Editing a nanobody against a TfoX C-terminal domain-containing protein

The target is a TfoX C-terminal domain-containing protein from Planctomycetota, possibly just one domain of it.

Target sequence: MLTWACVGESSMSSKIRMLRNIGPLSSRWLRDAGLIFVDQLRSLGPVAVYQLLQSKGYPVSRNLLWALAAGLQDRDWRELTLDEKSQLEKQLLE

Starting nanobody, numbered sequentially along the chain: QVQLQESGGGLVQPGGSLRLSCAASGTGAILLNMGWYRQAPGKERELVASIILDERIRYAESVEGRFTISRDNVKNTLYLQMNSLKPEDTAMYYCRDRARNSWGQGTQVTVSS

This is the structural model for those sequences.
């Protein structure tokens, strides 16, 4: 059972709807934008994903940016430090 | 973890062409948010072209119309086709995975008579 639990969790965590910190609404927006798998989010980065949704007219907030960044690291969004949030803010201005 | 390696640089005369390649290696490498940058001696590294998905392609004003960025997802390779090259294009060219902030080692492009 240990091997199945590890494989099952890895397999299920490959889809965005299962990503930590991502709720049903955000999951729907991402899916409607063509983003289904976590590897797509990893390859875009949380800032590019946030900006993509923003450019498509979704009413995103900074909480979504935090949720994406933390979720991709398998962390609770409340664990992001002020320095980490500041770095994400700087990437938005690029 | 993605490793990037540029190739295709060299010496070319003004008006010539070069195609740069950036090969990505690493398990499951996906090149969705990528860019080409360049740095001439004594200058800051500058964005030349970027591509996000197949939807958002941007070029520096100085290269627009002459350079074309493209991506081959089967080969995991990013390209920069450089046409009508000018001496001002002389620089070290770098590939970057902008999502992971990973850089290649660079390939030199020298445009000289």
């Amino acid at each position: 059972m240990l091997t199945w639990a590890c494989v099952g969790e890895s397999s299920m965590s490959s889809k965005i709807r299962m990503l930590r910190n991502i709720g049903p609404l955000s999951s729907r927006w991402l899916r409607d934008a063509g983003l289904i798998f976590v590897d797509q989010l990893r390859s875009l980065g949380p800032v590019a994903v946030y900006q993509l949704l923003q450019s498509k007219g979704y009413p995103v907030s900074r909480n979504l940016l935090w949720a994406l960044a933390a979720g991709l690291q398998d962390r609770d969004w409340r664990e992001l430090t002020l320095d980490e949030k500041s770095q994400l803010e700087k990437q938005l201005l690029e | 973890q993605v490793q990037l390696q540029e190739s295709g640089g060299g010496l070319v005369q003004p008006g010539g062409s070069l195609r740069l390649s950036c090969a990505a290696s690493g398990t499951g490498a996906i090149l969705l948010n990528m860019g080409w940058y360049r740095q001439a001696p004594g200058k800051e590294r500058e964005l030349v072209a970027s591509i996000i998905l197949d939807e958002r392609i941007r070029y520096a004003e100085s290269v627009e119309g002459r350079f074309t960025i493209s991506r081959d997802n089967v080969k995991n390779t990013l390209y920069l086709q450089m046409n009508s090259l000018k001496p001002e294009d002389t620089a070290m060219y770098y590939c970057r995975d902008r999502a992971r902030n990973s850089w290649g080692q660079g390939t030199q492009v020298t445009v000289s008579s």

All structures and outcomes here are computed predictions, untested by experiment.

Could Ala99→Val, in the binder's CDR3, give it a tighter hold on the target? Prediction: no, a far looser hold than that of the parent, meaning the best design so far. Alanine rests against target Ser43 and Leu44, but with valine the model finds no reliable placement for the binder. The branched side chain probably needs too much room.

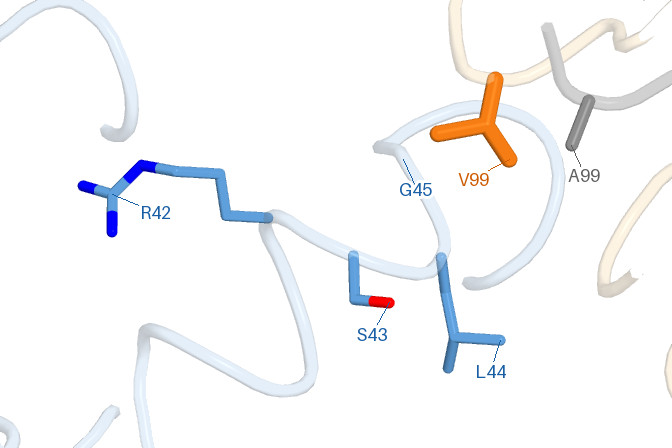
Ala99→Val beside target Arg42 to Gly45, with the old side chain gray, the new one orange and target residues blue. The close-ups each come from a single predicted structure, whose polar contacts are dashed; some don't hold up in repeat predictions, and the text doesn't count them.

Does Arg56→Tyr, in CDR2, improve recognition of the target? Prediction: no, recognition is about the same. Arginine has no stable contact, whereas tyrosine lies against target Gln51 and Ser55, and binder Arg98 gains a hydrogen bond to the target's Glu94 backbone. Binder Ile30, Ala99 and Arg100 lose contact with target Ser43, perhaps cancelling these gains. The parent stays.

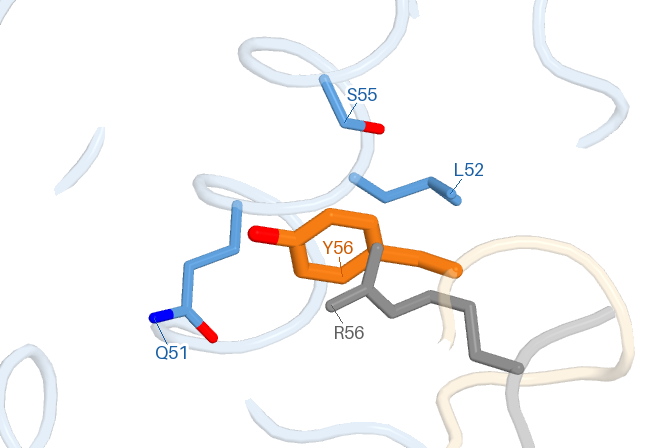
Arg56→Tyr with target Gln51, Leu52 and Ser55.

After Ala99→Leu, does the binder bind more or less avidly? Prediction: far less avidly, it seems. Alanine's fit against target Ser43 and Leu44 gives way to an unresolved arrangement. As with valine, crowding is the likely cause.

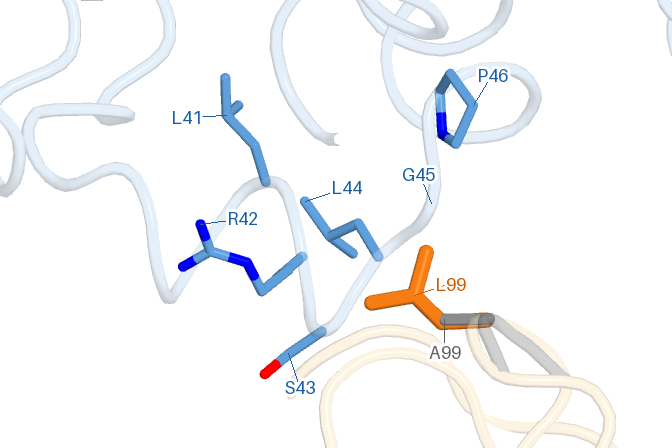
Ala99→Leu, laid onto the parent's pose, near target Leu41 to Pro46.

Could Ile30→Phe, in CDR1, tighten the hold? Prediction: no, the hold stays similar, and the edit is left behind. Isoleucine sits against target Ser43, while the larger ring only grazes target Asp39 and Ser43. These small polar residues probably offer it little to cover.

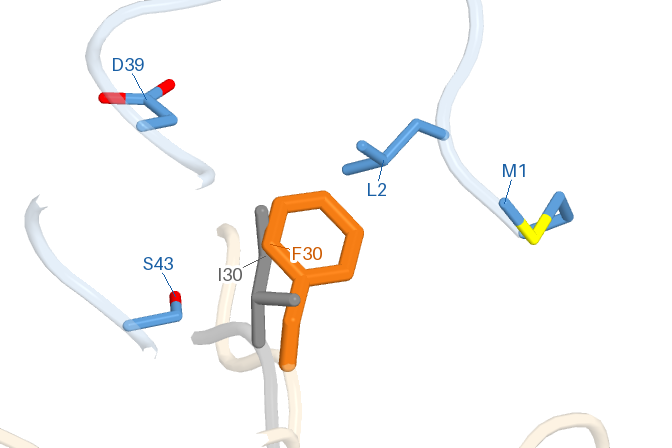
Ile30→Phe with target Met1, Leu2, Asp39 and Ser43.

Does Glu55→Asp, in CDR2, improve recognition? Prediction: no, recognition is essentially unaffected, so glutamate stays. It brushes target Leu52 and Lys56, which the shorter aspartate does not consistently reach, and binder Ile30 also leaves target Ser43. These contacts apparently contribute little in this parent.

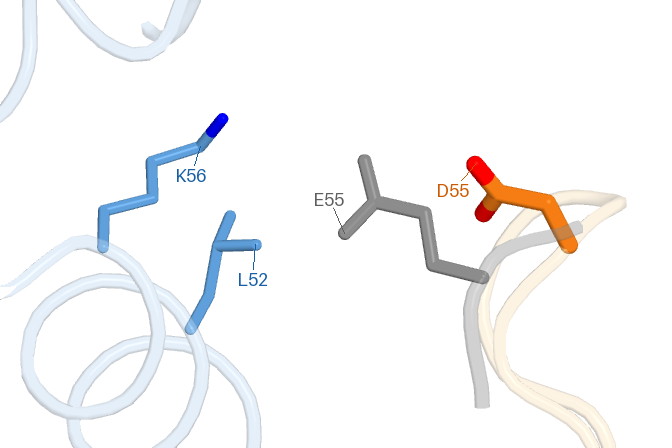
Glu55→Asp with target Leu52 and Lys56.

After Asn33→Pro, in CDR1, is binding more or less avid? Prediction: far less avid. Asparagine nestles against target Leu44 and hydrogen-bonds to its backbone, but the proline variant has no dependable docking position. Proline cannot supply that bond and may also distort the loop.

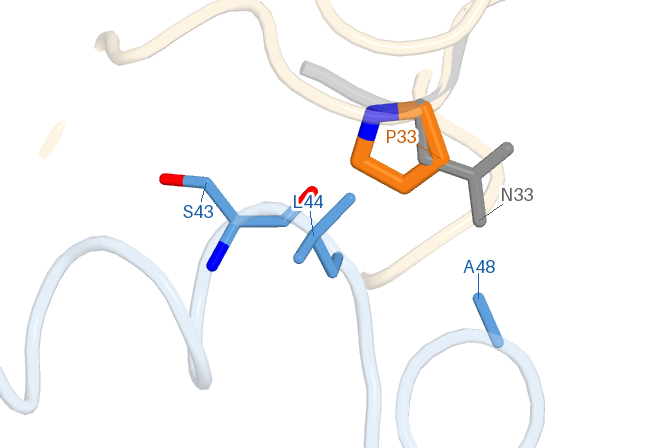
Asn33→Pro, laid onto the parent's pose, near target Ser43, Leu44 and Ala48.

Could Asn33→Gly give a tighter hold? Prediction: no, a far looser one. Removing the side chain removes both its hydrogen bond and its fit against target Leu44, and the model cannot settle on a complex. Since glycine adds no bulk, the missing interactions are a plausible explanation.

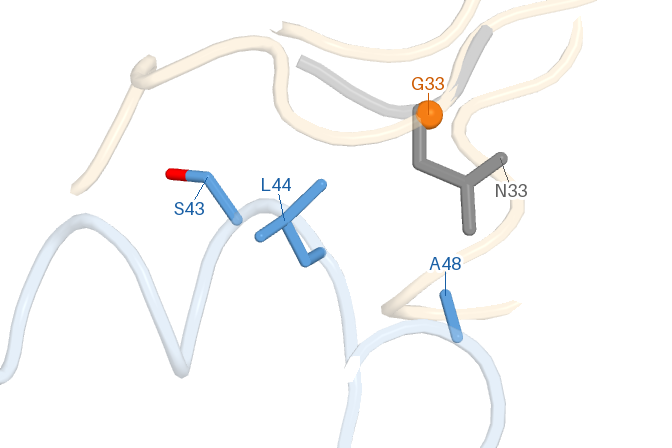
Asn33→Gly, laid onto the parent's pose, near target Ser43, Leu44 and Ala48.

Does Asn33→Phe improve recognition? Prediction: no, recognition worsens sharply, and the binder's placement is again uncertain. A hydrophobic ring might seem a good neighbor for target Leu44, but it cannot reproduce asparagine's hydrogen bond to the backbone.

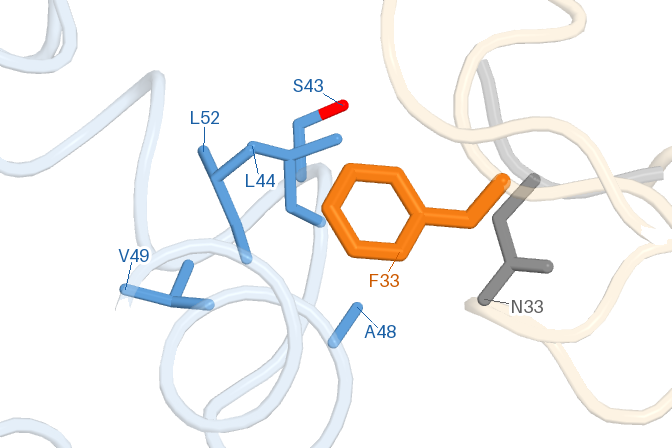
Asn33→Phe with target Ser43, Leu44, Ala48, Val49 and Leu52.

After Ala99→Gly, does the binder bind more or less avidly? Prediction: more avidly, and this becomes the parent. Where alanine presses against target Ser43 and Leu44, glycine skims target Arg42 to Gly45, and the binder shifts. Binder Leu32 gains a backbone hydrogen bond to target Ser43, and binder Tyr37 hydrogen-bonds to target Glu94. Binder Arg100 trades its hydrogen bond to target Ser43 for close packing. Together with valine and leucine, this suggests that even a methyl group obstructs a better fit.

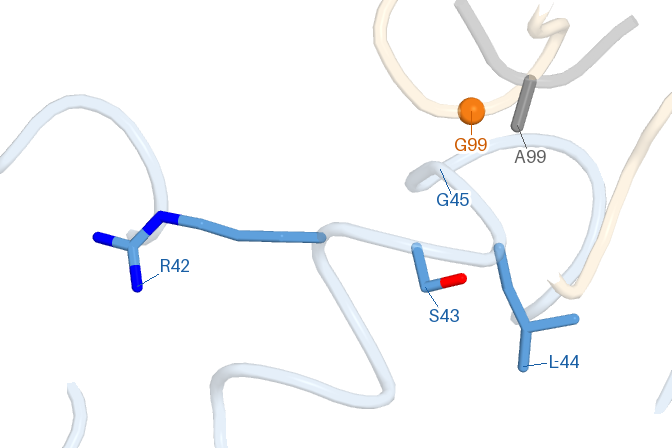
Ala99→Gly with target Arg42, Ser43, Leu44 and Gly45.

Could Asp97→Tyr, in CDR3, tighten the hold? Prediction: no, the hold is far looser. Aspartate only grazes target Ser43, while tyrosine leans against it and hydrogen-bonds to the target's Arg42 backbone. However, binder Arg100 leaves target Ser43 and comes close to target Arg42. Repulsion between these positive charges, with a nearby acid now gone, may outweigh the added contacts.

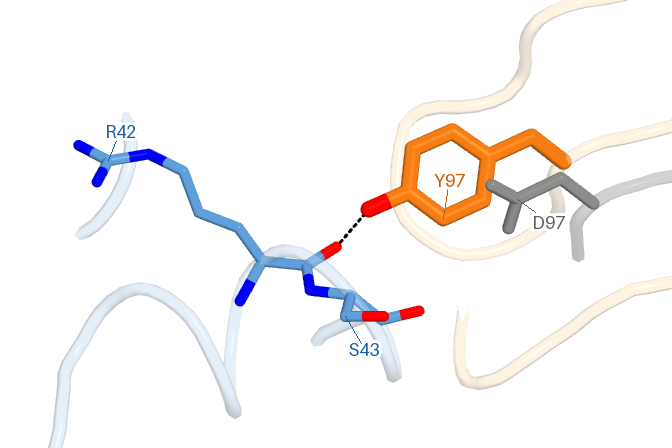
Asp97→Tyr with target Arg42 and Ser43.

Does Arg100→Tyr, in CDR3, improve recognition? Prediction: yes, recognition improves, and the edit joins Gly99 in the parent. Arginine lies against target Ser43, whereas tyrosine covers target Arg42 too. A neutral aromatic ring probably suits that positive neighbor better. The backbone hydrogen bond to target Ser43 passes from binder Ile30 to Leu31, and the gain comes despite binder Tyr37 and Arg96 losing their links to target Glu94.

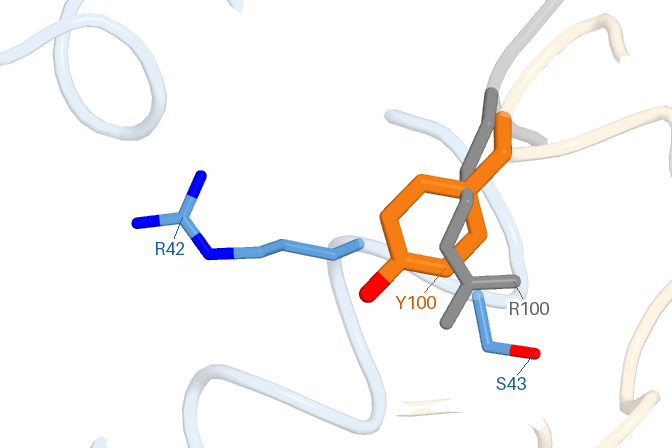
Arg100→Tyr with target Arg42 and Ser43.

After Thr27→Tyr, in CDR1, is binding more or less avid? Prediction: less avid, it seems. Neither residue makes lasting contact with the target, but binder Ile30 loses its contact with target Gln40. The effect may travel through the shape of the loop.

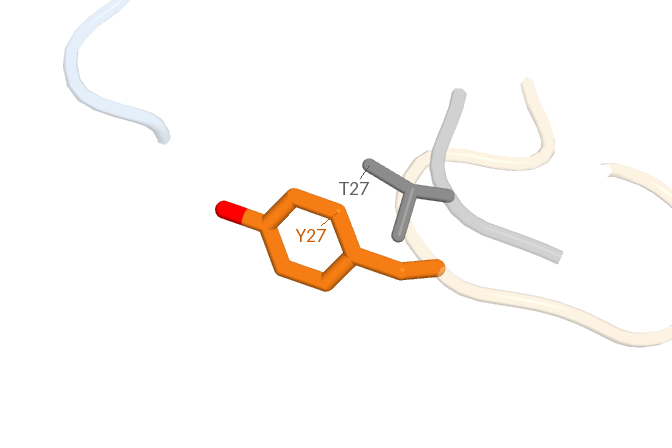
Thr27→Tyr, with no target residue close enough to draw.

Could Leu31→Ile, in CDR1, give a tighter hold? Prediction: no, a looser hold. Both residues make the same backbone hydrogen bond to target Ser43, so the contacts do not explain the difference.

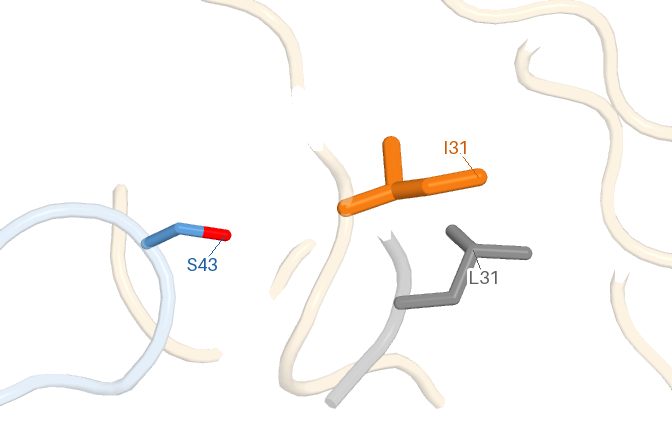
Leu31→Ile with target Ser43.

Does Arg56→Ile improve recognition? Prediction: yes, it does, and Ile56 is carried forward. Arginine only brushes target Gln51, while isoleucine settles against it, and binder Ile52 meets target Ala48. In CDR1, binder Ala29 gains contact with target Asp39 and takes over from Leu31 in the backbone hydrogen bond to target Ser43, while binder Ile30 leaves target Gln40 and Ser43. A compact hydrophobic side chain may fit the nonpolar stem of target Gln51 better than a long, flexible one.

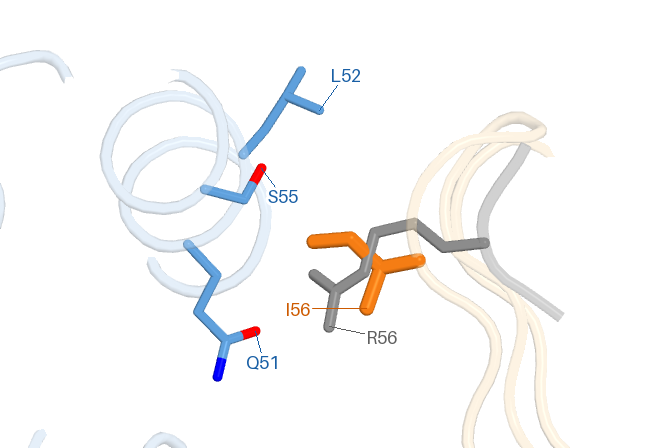
Arg56→Ile with target Gln51, Leu52 and Ser55.

After Asp54→Ser, in CDR2, does the binder bind more or less avidly? Prediction: less avidly. Neither side chain holds a steady target contact, so the cause is probably indirect. Binder Ile30 and Leu32 pick up target Ser43, but Ala29 loses both its contacts. The salt bridge from binder Arg96 to target Glu94, present again in this parent, also disappears.

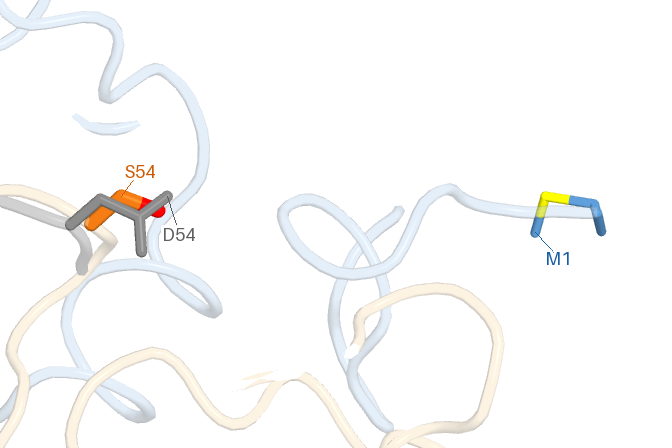
Asp54→Ser with target Met1.

Could Asn33→Trp tighten the hold? Prediction: no, it loosens greatly, leaving no credible docked structure. In this parent, asparagine touches target Ala48 as well as Leu44 and still bonds to the latter's backbone. Replacements both smaller and larger fare badly, suggesting that this site needs a precisely placed polar group.

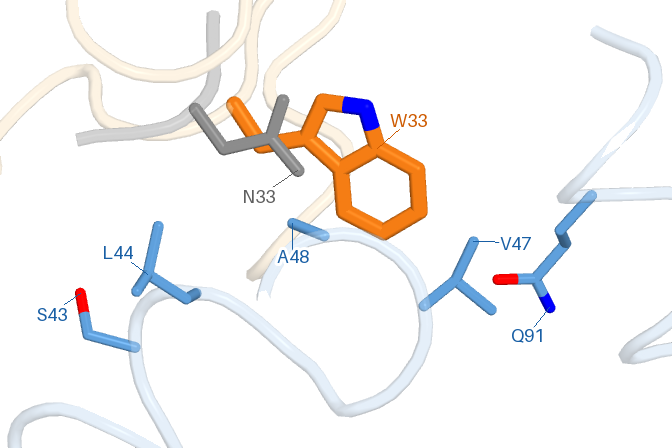
Asn33→Trp with target Ser43, Leu44, Val47, Ala48 and Gln91.

Does Ile56→Tyr improve recognition? Prediction: no, recognition worsens. Tyrosine does not keep isoleucine's contact with target Gln51. Binder Glu55 loses target Leu52, the Arg96 salt bridge goes, and the CDR1 backbone hydrogen bonds rearrange. Tyrosine reached target Gln51 in the earlier trial yet only matched arginine, so isoleucine's shape seems to matter beyond simply making contact.

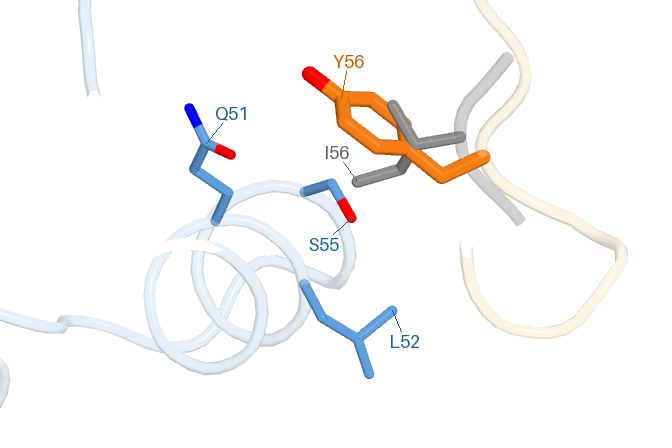
Ile56→Tyr with target Gln51, Leu52 and Ser55.

After Arg96→Tyr, in CDR3, is binding more or less avid? Prediction: less avid. Arginine forms a salt bridge with target Glu94, whereas the uncharged tyrosine finds no steady partner. No other contact changes, so the lost charge pair is the likely cause.

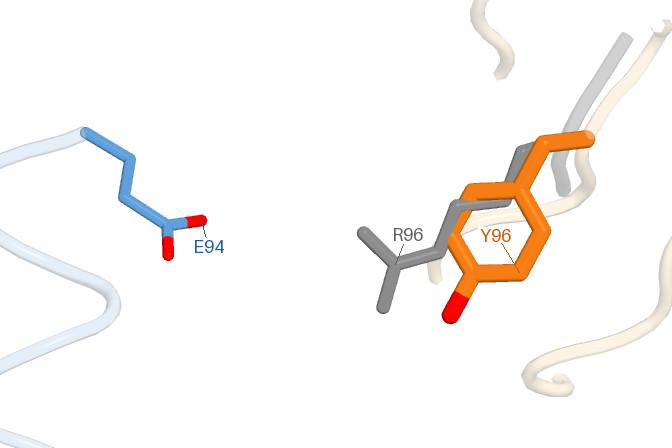
Arg96→Tyr with target Glu94.

Could Tyr100→Arg give a tighter hold? Prediction: no, a far looser hold. Arginine keeps contact with target Ser43 but gives up the ring's contact with target Arg42. Binder Ala29 also loses target Asp39 and Ser43, while Ile30 takes over the backbone hydrogen bond. This reversal supports the idea that a ring suits the site better than another positive charge.

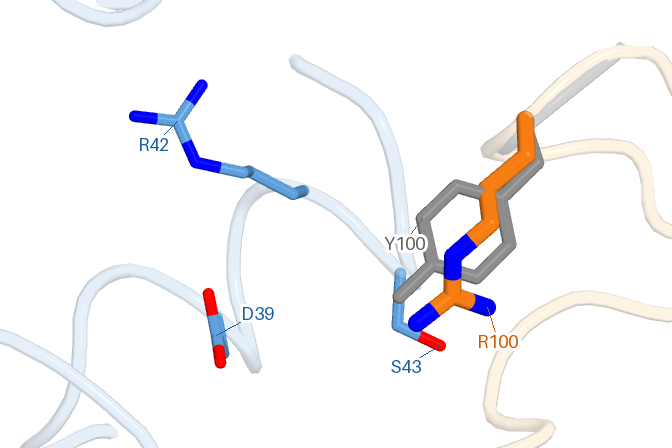
Tyr100→Arg with target Asp39, Arg42 and Ser43.

The best design overall carries Arg56→Ile + Ala99→Gly + Arg100→Tyr. It is predicted to bind far better than the starting nanobody, with a confidently modelled interface.

Final sequence: QVQLQESGGGLVQPGGSLRLSCAASGTGAILLNMGWYRQAPGKERELVASIILDEIIRYAESVEGRFTISRDNVKNTLYLQMNSLKPEDTAMYYCRDRGYNSWGQGTQVTVSS

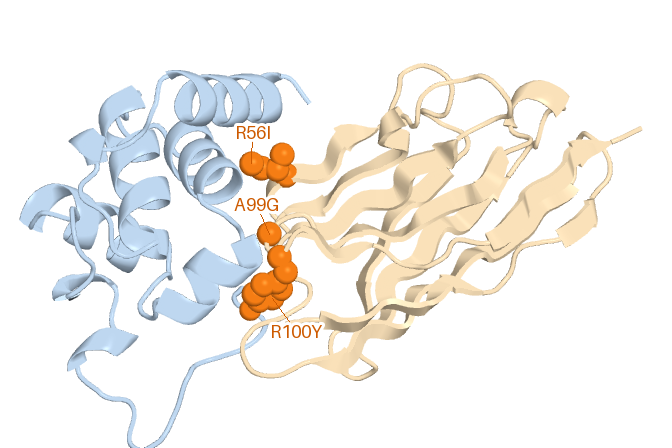
The final complex, with the target pale blue, the binder pale orange and side chains that differ from the start as orange spheres.

The predictions favor a binder that fits closely around target Arg42, Ser43 and Leu44. That means asparagine at binder position 33 to hydrogen-bond to the target's Leu44 backbone, glycine at 99 to leave room, and tyrosine at 100 to lie against target Arg42 and Ser43. In CDR1, binder Ala29 meets target Asp39 and makes a backbone hydrogen bond to Ser43, while binder Leu32 covers target Gln40, Ser43 and Leu44.

In CDR2, the predictions favor isoleucine at 56 against target Gln51. Nearby, binder Ile52 meets target Ala48, and binder Leu53 meets target Leu44 and Leu52, though neither binder position is varied here. Polar links complete the modelled interface: binder Arg96 pairs with target Glu94, binder Arg58 bonds to that residue's backbone, and binder Glu55 pairs with target Lys56.

The predictions argue against bulk at binder position 99, replacing Asn33, putting tyrosine at 96 or 97, and bringing a positive charge near target Arg42. They also favor leaving binder Thr27, Leu31 and Asp54 alone, since even side chains with no steady target contact can affect the computed fit.